# Substitutions in a minibinder against a bacterial DUF4143 domain-containing protein

Target, a bacterial DUF4143 domain-containing protein: MFDLGVINALCRRLEAEPVRGTNLYGRLFERFIILEIYRLNRYSEKDWPMFYWRTSQGAEVDIVLETRREILGVEIKSKGQIRPSDLRGLYSFLGDYKGSRGICITTSDRPYEVNGIECLPWQEFFQKFFP

Starting minibinder: PDLEPFTVEDLMELMAELMEDAIEASVDILDEPDSKKDGDDDEDRARLRAFEALFAIVLRLARRVVDALPDEDDDPDEFIAMIDRFFRRWERIR

Predicted complex (target, then binder):
């Protein structure tokens, strides 16, 4: 389990160097979260099938999890303020997969919603799905 | 359909990219002249510790991926060599 200090330092780096840091540290954040989802999925023995989703028109969702209860489309953003334009891939995914659920993992302090998409701090995502 | 399974090859590529990005970020911290100003050392130290913690997590996750690889003789050796090369590069910039 990675600690809170790692994520906080990445977030501060992204804010201090927005042009260069956004590309580099945003990639670090996204990859780190994907790898941690994979790791916890294996060690919790949930072993939910993991996918990524990409269409020929360029819509994409970072991770799709097939849980026992539902299909989760998960987008990962290295920022706290999420706008609808950040979620176009998830909206497209939800349109194609009726009954699926959309979640955006963020660096925000508190959970909130954007047009029906749950935007969760990364800590709450892990507590909720990998307690 | 447009769903594509997340394969071991995708994992290895993600790990390699993460390792390269982590090296690049660490070099940036060490090459910043502004980090030597009074008052900024605590922030730079926190960033470097964050990347060192990231390195440790990446190495641990890479080991877990190696343990999960299928019975392919050459793939585990190549991935282990990549991890070893990454670790040696990291030690040199530290």
């Amino acid at each position: 389990m990675f600690d809170l200090g790692v994520i906080n330092a990445l977030c501060r780096r992204l804010e201090a160097e927005p042009v260069r840091g956004t590309n580099l540290y945003g990639r670090l954040f996204e990859r780190f979260i994907i790898l941690e989802i994979y790791r916890l999925n294996r060690y919790s023995e949930k072993d939910w099938p993991m996918f990524y989703w990409r269409t020929s028109q360029g819509a994409e969702v970072d991770i799709v999890l097939e849980t026992r209860r539902e299909i989760l489309g998960v987008e990962i953003k290295s920022k706290g303020q999420i706008r609808p334009s950040d979620l176009r891939g998830l909206y497209s995914f939800l349109g194609d997969y009726k009954g699926s659920r959309g979640i955006c993992i963020t660096t925000s302090d508190r959970p909130y919603e954007v047009n029906g998409i749950e935007c969760l701090p990364w800590q709450e995502f892990f507590q909720k799905f990998f307690p | 359909p447009d769903l594509e399974p997340f394969t071991v090859e995708d994992l290895m590529e993600l790990m390699a990219e993460l390792m390269e990005d982590a090296i690049e970020a660490s070099v940036d911290i060490l090459d910043e002249p502004d980090s030597k100003k009074d008052g900024d050392d605590d922030e730079d130290r926190a960033r470097l510790r964050a990347f060192e913690a990231l390195f440790a997590i990446v190495l641990r996750l890479a080991r877990r991926v190696v343990d999960a690889l299928p019975d392919e003789d050459d793939d585990p050796d190549e991935f282990i060599a990549m991890i070893d090369r990454f670790f040696r590069r990291w030690e040199r910039i530290r």

All structures and binding effects were predicted from computer-generated complexes, not measured.

## Aspartate 2 to histidine

Versus the starting design, the candidate changing binder aspartate 2 to histidine was predicted to be the stronger binder. Both loop residues lay against target Trp53, Arg54 and Thr55 and shared a backbone hydrogen bond with Arg54. Asp2, however, sat near target Asp96, so histidine probably relieved a repulsion between negative charges. This candidate became the template, the design on which further substitutions were made.

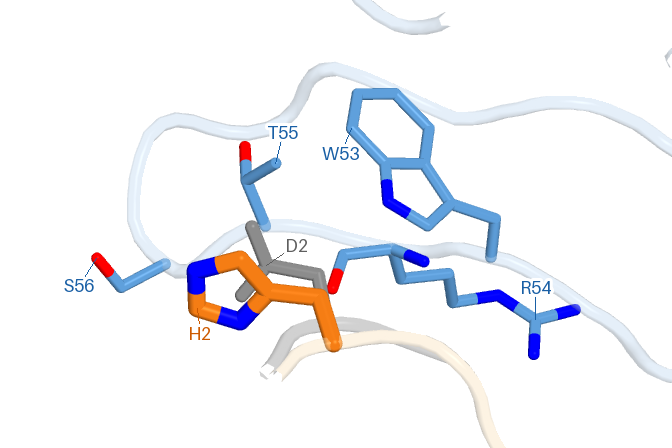
Aspartate 2 to histidine beside target Trp53, Arg54 and Thr55, with the old side chain gray, the new one orange and target residues blue. These views use one predicted model apiece and draw its polar contacts as dashes; some don't hold up in repeat predictions, and the text doesn't count them.

## Glutamate 4 to aspartate, alanine 50 to leucine, leucine 54 to histidine, leucine 69 to alanine

If these four substitutions went ahead, the template was expected to remain by far the better binder. Binder Glu4 had paired with the backbone of target Tyr52, while the other three residues only grazed the target. The candidate could not be placed reliably, so its contacts offered no explanation.

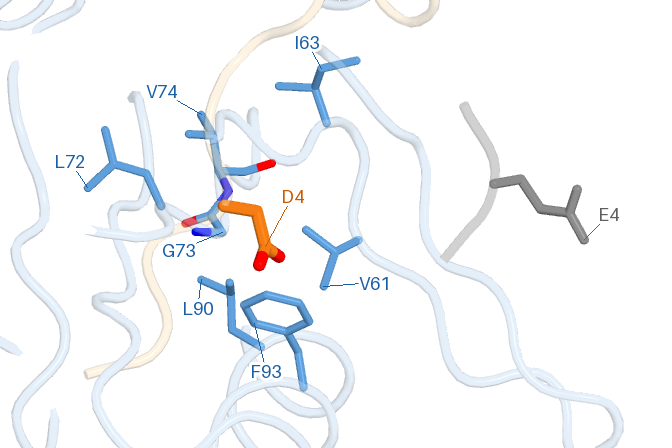
Glutamate 4 to aspartate, with the candidate overlaid on the template's pose and target residues including Val61, Ile63 and Phe93.

## Arginine 92 to methionine

For arginine 92 to methionine, the model expected binding to fall. Neither side chain, in the binder's third helix, kept in contact with the target. Binder Phe6 gained a contact with target Tyr52, but this did not account for the decline.

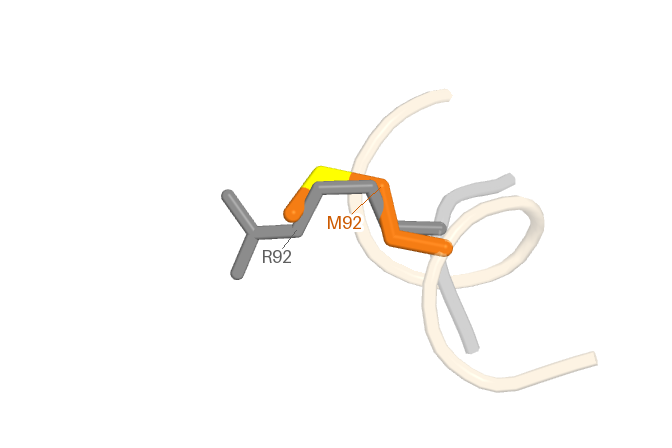
Arginine 92 to methionine, with no target residue close enough to draw.

## Glutamate 4 to aspartate

When glutamate 4 to aspartate was introduced alone, predicted binding was essentially unchanged. The shorter acid kept the binder strand's backbone hydrogen bond to target Tyr52 and still rested against that residue, although binder His2 lost touch with target Trp53. The template retained Glu4.

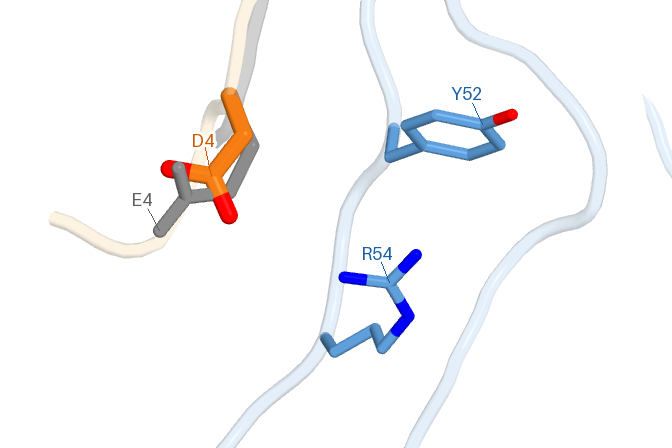
Glutamate 4 to aspartate beside target Tyr52 and Arg54.

## Phenylalanine 6 to tyrosine

Compared with the template, the phenylalanine 6 to tyrosine candidate was modelled as the stronger binder. This loop position kept its contacts with target Ile34 and Met50, including the backbone hydrogen bond to Met50, and traded target Ile63 for Phe51 and Tyr52. Tyrosine also formed a hydrogen bond to the backbone of target Asp62, suggesting that its hydroxyl added a polar anchor while the ring preserved nonpolar packing. Tyr6 joined His2 in the template.

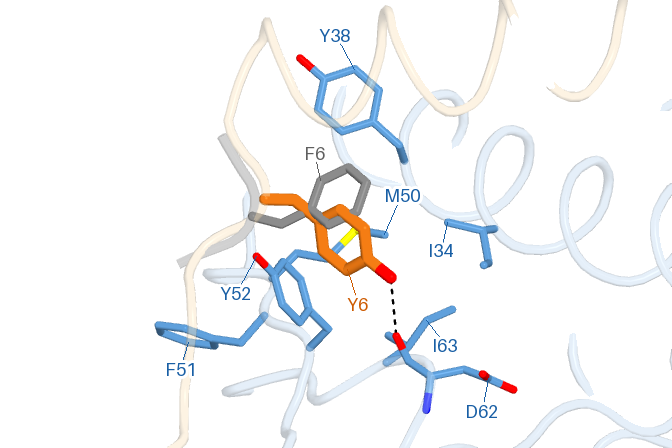
Phenylalanine 6 to tyrosine among target Ile34, Met50, Phe51, Tyr52 and Asp62.

## Glutamate 4 to glycine

If glutamate 4 to glycine was adopted, the template was predicted to bind better than the result. Glycine preserved the backbone hydrogen bond with target Tyr52 but had no side chain to lay against it. Since aspartate had been tolerated, even a short side chain seemed useful here, perhaps also because glycine makes a strand more flexible.

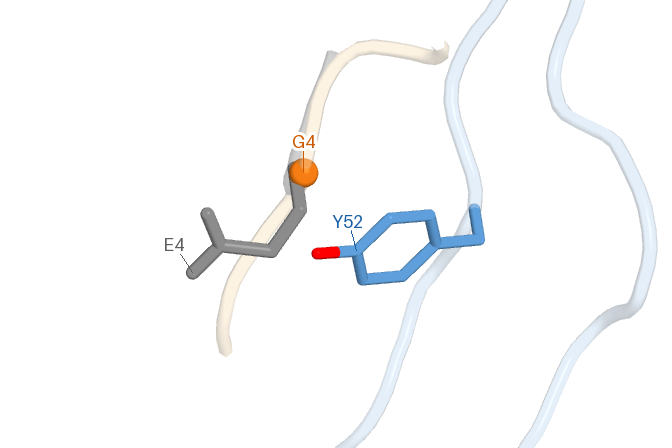
Glutamate 4 to glycine beside target Tyr52.

## Leucine 3 to methionine, aspartate 10 to serine, isoleucine 57 to glutamate, leucine 69 to alanine

For this combination, the model expected binding to fall sharply. Binder Met3 kept leucine's partners and added target Phe93, but Glu57 gave up isoleucine's contacts with target Val6 and Phe32, and Ala69 no longer reached target Tyr38. Ser10 made no lasting contact, and the whole binder shifted. Presenting a charge to a nonpolar patch was a plausible cause, though no substitution was tested separately.

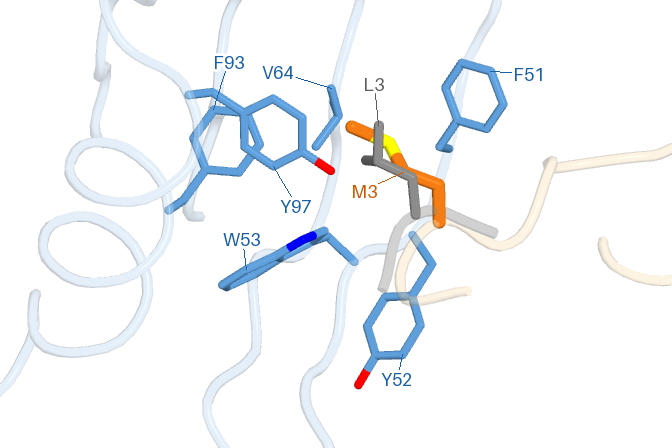
Leucine 3 to methionine among target Phe51, Trp53, Val64, Phe93 and Tyr97.

## Leucine 3 to valine, aspartate 28 to glutamine, isoleucine 29 to asparagine, proline 70 to phenylalanine

When these substitutions entered the template, computed binding was greatly weakened. Binder Leu3 had nestled among target Phe51, Trp53, Val64 and Tyr97, and the shorter valine missed Val64. The other three positions lost their faint contacts, and binder Asp21 stopped resting against target Arg27. An underfilled hydrophobic site may have contributed, but its share could not be isolated.

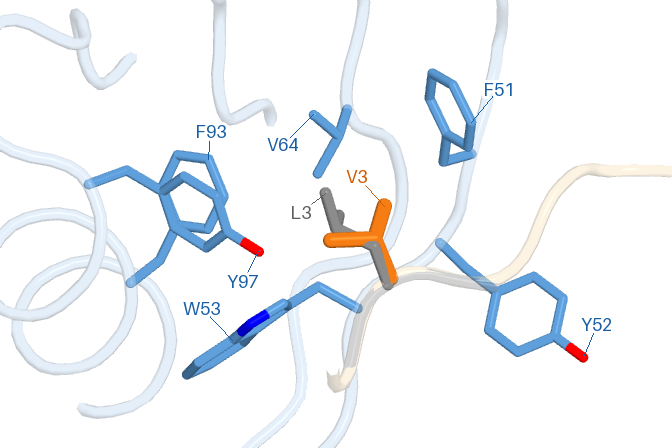
Leucine 3 to valine with target Phe51, Trp53, Val64 and Tyr97.

## Glutamate 4 to glycine, aspartate 40 to alanine, isoleucine 57 to leucine, leucine 61 to glutamine

Versus the template, this candidate was predicted to be the weaker binder. In the binder's second helix, Leu57 met target Ala9 instead of Val6 and Phe32, while Gln61 left target Leu35 and hydrogen-bonded to Glu36 and the Phe32 backbone. Binder Ala40 stayed off the interface, Gly4 again lost its packing, and His2 no longer lay against target Trp53, Arg54 or Thr55. Gly4 had been unfavorable alone, so the helix changes were not necessarily responsible.

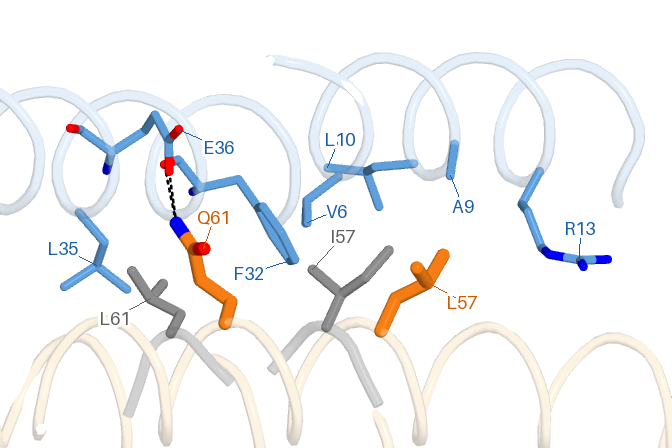
Leucine 61 to glutamine and isoleucine 57 to leucine near target Val6, Ala9, Phe32, Leu35 and Glu36.

## Methionine 15 to glutamine

If methionine 15 to glutamine went ahead, the template was expected to be much the better binder. Met15, in the binder's first helix, had leaned on target Leu35, which glutamine only brushed. Binder Leu61 also lost target Phe32 and Leu35. Glutamine resembles methionine in length but ends in a polar amide, which probably unsettled this shared hydrophobic patch.

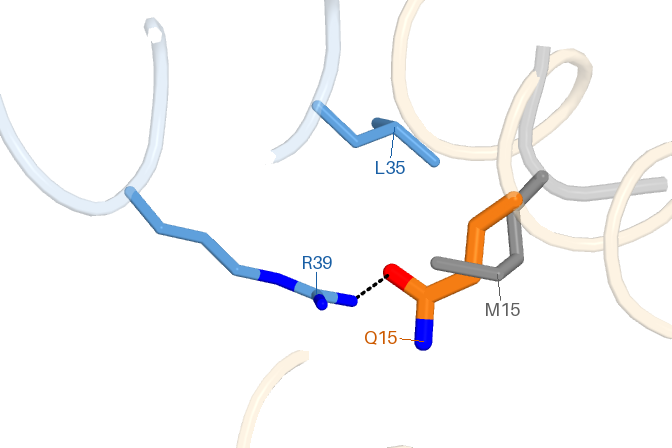
Methionine 15 to glutamine near target Leu35 and Arg39.

## Glutamate 17 to isoleucine

For glutamate 17 to isoleucine, the model expected binding to drop. Glu17, also in the binder's first helix, had formed a salt bridge with target Arg31. Isoleucine still touched the arginine but could not pair with its charge, the likely cost. Binder Leu14 also lost contact with target Ile34.

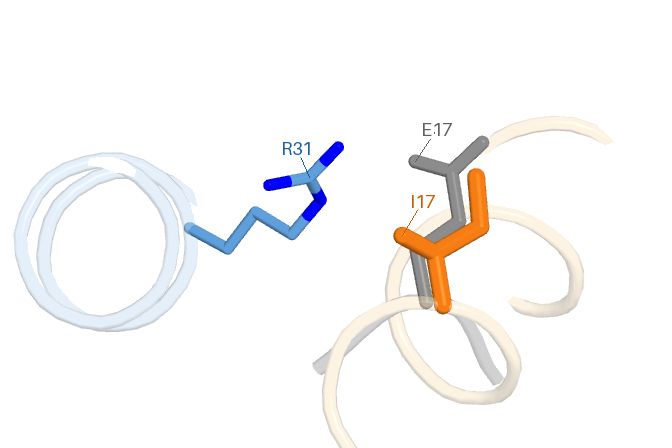
Glutamate 17 to isoleucine beside target Arg31.

## Leucine 18 to tyrosine, alanine 22 to isoleucine, leucine 61 to isoleucine, valine 65 to isoleucine

When this set was introduced, modelled binding was weakened. Binder Tyr18 kept target Leu28 and Arg31 and added Phe32, while Ile22 found no stable partner. Target Leu35 stayed against binder position 65 and gained Leu11, but lost binder positions 14, 15 and 61. The bulkier or differently branched side chains may together have spoiled the fit around that leucine.

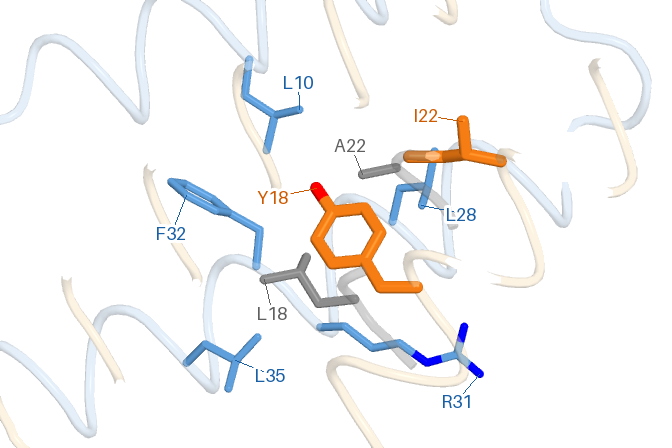
Leucine 18 to tyrosine and alanine 22 to isoleucine near target Leu28, Arg31, Phe32 and Leu35.

## Leucine 18 to glutamate

Against the template, the leucine 18 to glutamate candidate was predicted to be a far weaker binder. Leucine had rested on target Leu28 and Arg31. Glutamate stayed against Leu28 and formed a salt bridge with Arg31, but binder Glu17 lost its own bridge to that arginine. The substitution apparently just relocated an ion pair while sacrificing a hydrophobic side chain.

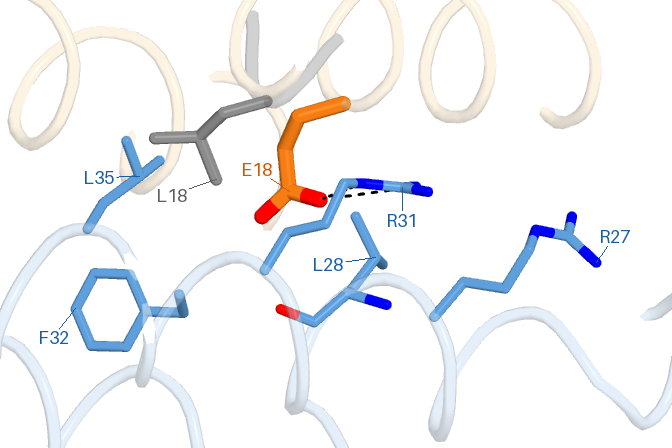
Leucine 18 to glutamate among target Arg27, Leu28, Arg31, Phe32 and Leu35.

## Glutamate 17 to tyrosine

If glutamate 17 to tyrosine was adopted, the template was expected to remain the better binder. Like isoleucine, tyrosine lay against target Arg31 without a salt bridge. Two differently shaped neutral residues had now fared alike, which pointed to negative charge as the useful feature at this position.

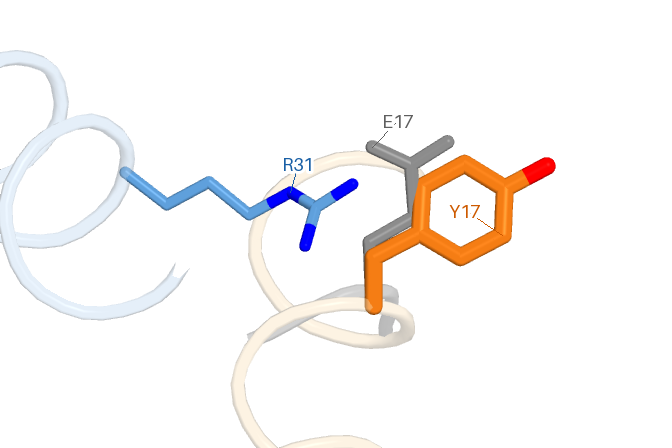
Glutamate 17 to tyrosine beside target Arg31.

## Histidine 2 to aspartate, glutamate 4 to tyrosine, aspartate 10 to leucine, methionine 15 to histidine

For these four substitutions, the model expected binding to fall steeply. Locally, little was lost: binder Asp2 and Tyr4 kept their backbone pairing, Leu10 settled against target Tyr52, and His15 still met target Leu35. Yet the binder moved, and its Leu14 lost target Ile34 and Leu35. Undoing the favorable His2 and placing another polar residue at position 15 may both have contributed.

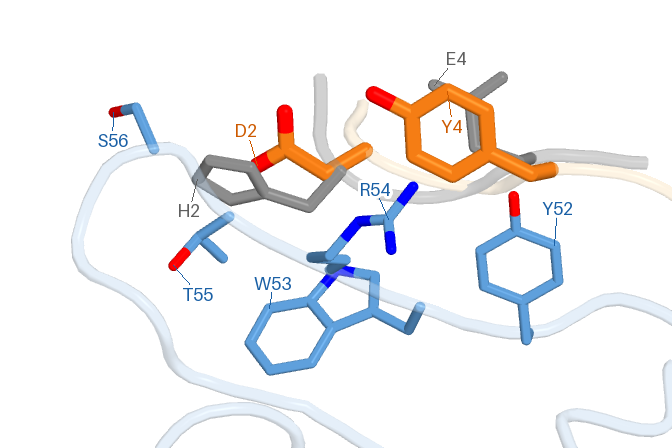
Histidine 2 to aspartate and glutamate 4 to tyrosine along target Tyr52, Trp53, Arg54 and Thr55.

## Isoleucine 80 to tyrosine, phenylalanine 87 to tyrosine, arginine 92 to methionine, isoleucine 93 to leucine

When these third-helix substitutions were introduced, predicted binding improved. None of the four positions consistently touched the target, before or after. Elsewhere, binder Asp28 gained a salt bridge with target Arg13 and a hydrogen bond to target Tyr25, although it also approached the like-charged target Glu17. Binder Leu14 lost target Ile34, and binder Leu61 lost target Glu36.

The benefit was presumably indirect, perhaps through the way the helices settled together. No single substitution could be credited, and Met92 alone had been unfavorable in an earlier template. All four were carried forward.

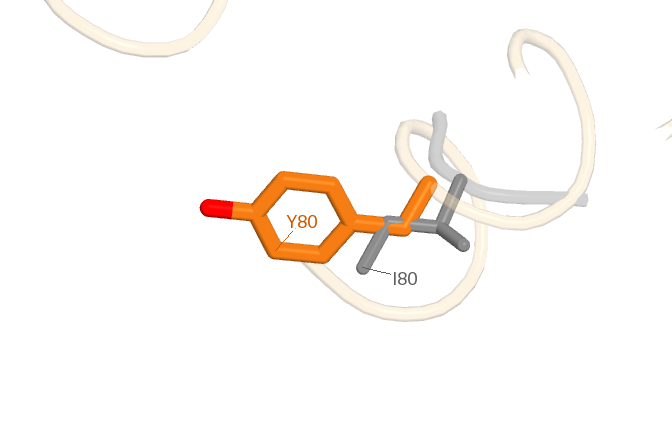
Isoleucine 80 to tyrosine, with no target residue near enough to show.

## Leucine 18 to aspartate

Versus the updated template, the leucine 18 to aspartate candidate was computed to be a much weaker binder. Aspartate formed salt bridges with target Arg27 and Arg31 and kept Leu28, but lost Leu35. The binder shifted, and its Glu17 separated from target Arg31. As with glutamate, new ion pairs seemed a poor exchange for leucine's nonpolar packing.

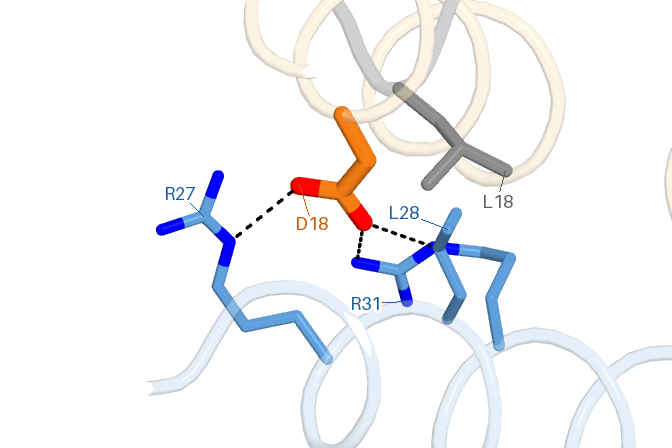
Leucine 18 to aspartate near target Arg27, Leu28 and Arg31, with the old binder overlaid on the new pose.

## Tryptophan 90 to phenylalanine

If tryptophan 90 to phenylalanine went ahead, the template was predicted to stay the better binder. Neither ring, in the binder's third helix, made a lasting target contact. Binder Asp28 and Leu69 gained contacts with target Arg20 and Tyr38, respectively, which left the decline unexplained. Trp90 was retained.

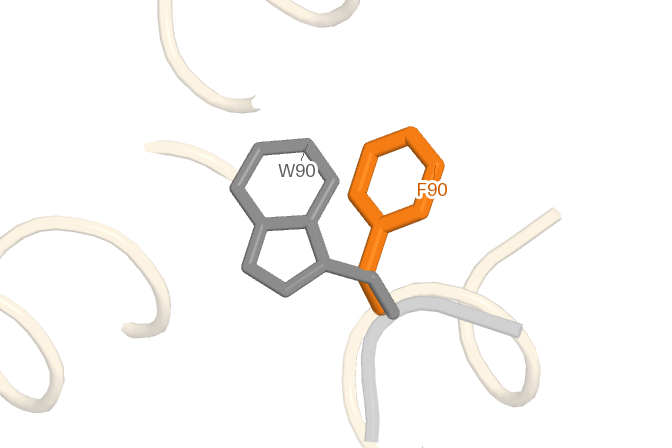
Tryptophan 90 to phenylalanine, with no target residue within drawing range.

## The resulting design and what the target favored

The best design combined His2, Tyr6, Tyr80, Tyr87, Met92 and Leu93. It was predicted to bind far better than the starting minibinder, and its interface was modelled with confidence.

Final minibinder: PHLEPYTVEDLMELMAELMEDAIEASVDILDEPDSKKDGDDDEDRARLRAFEALFAIVLRLARRVVDALPDEDDDPDEFYAMIDRFYRRWEMLR

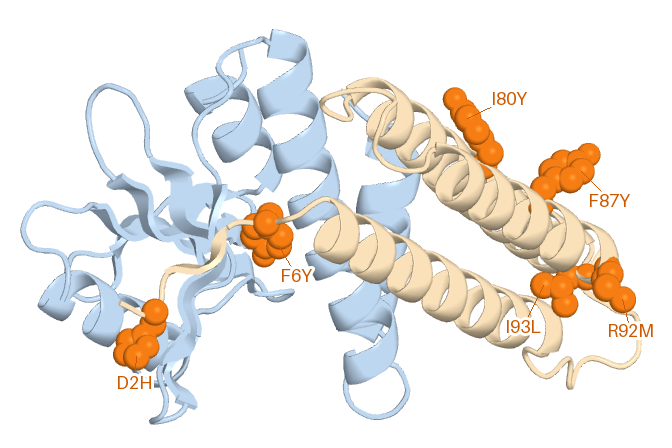
The whole final complex, with the target pale blue, the binder pale orange and side chains that differ from the start as orange spheres.

At the binder's N-terminus, the predictions favored a segment whose backbone paired with target Met50, Tyr52 and Arg54. Histidine was preferred to aspartate at binder position 2, either acid to glycine at 4, and tyrosine to phenylalanine at 6. Binder Leu3 occupied a largely aromatic site, although its replacements were tried only in combinations.

Along the helices, the predictions favored nonpolar side chains facing target Leu28, Phe32 and Leu35. The evidence was clearest for binder Met15 and Leu18, and less direct for Ile57 and Leu61. Acids suited the border of this patch, where binder Glu17, Asp21, Asp28 and Glu32 paired with target arginines.

The changes to avoid, on these predictions, were a polar residue at binder position 15, a neutral one at 17, and an acid at 18, even when it made new salt bridges. The third helix also called for care, since substitutions there moved predicted binding in both directions without steadily touching the target.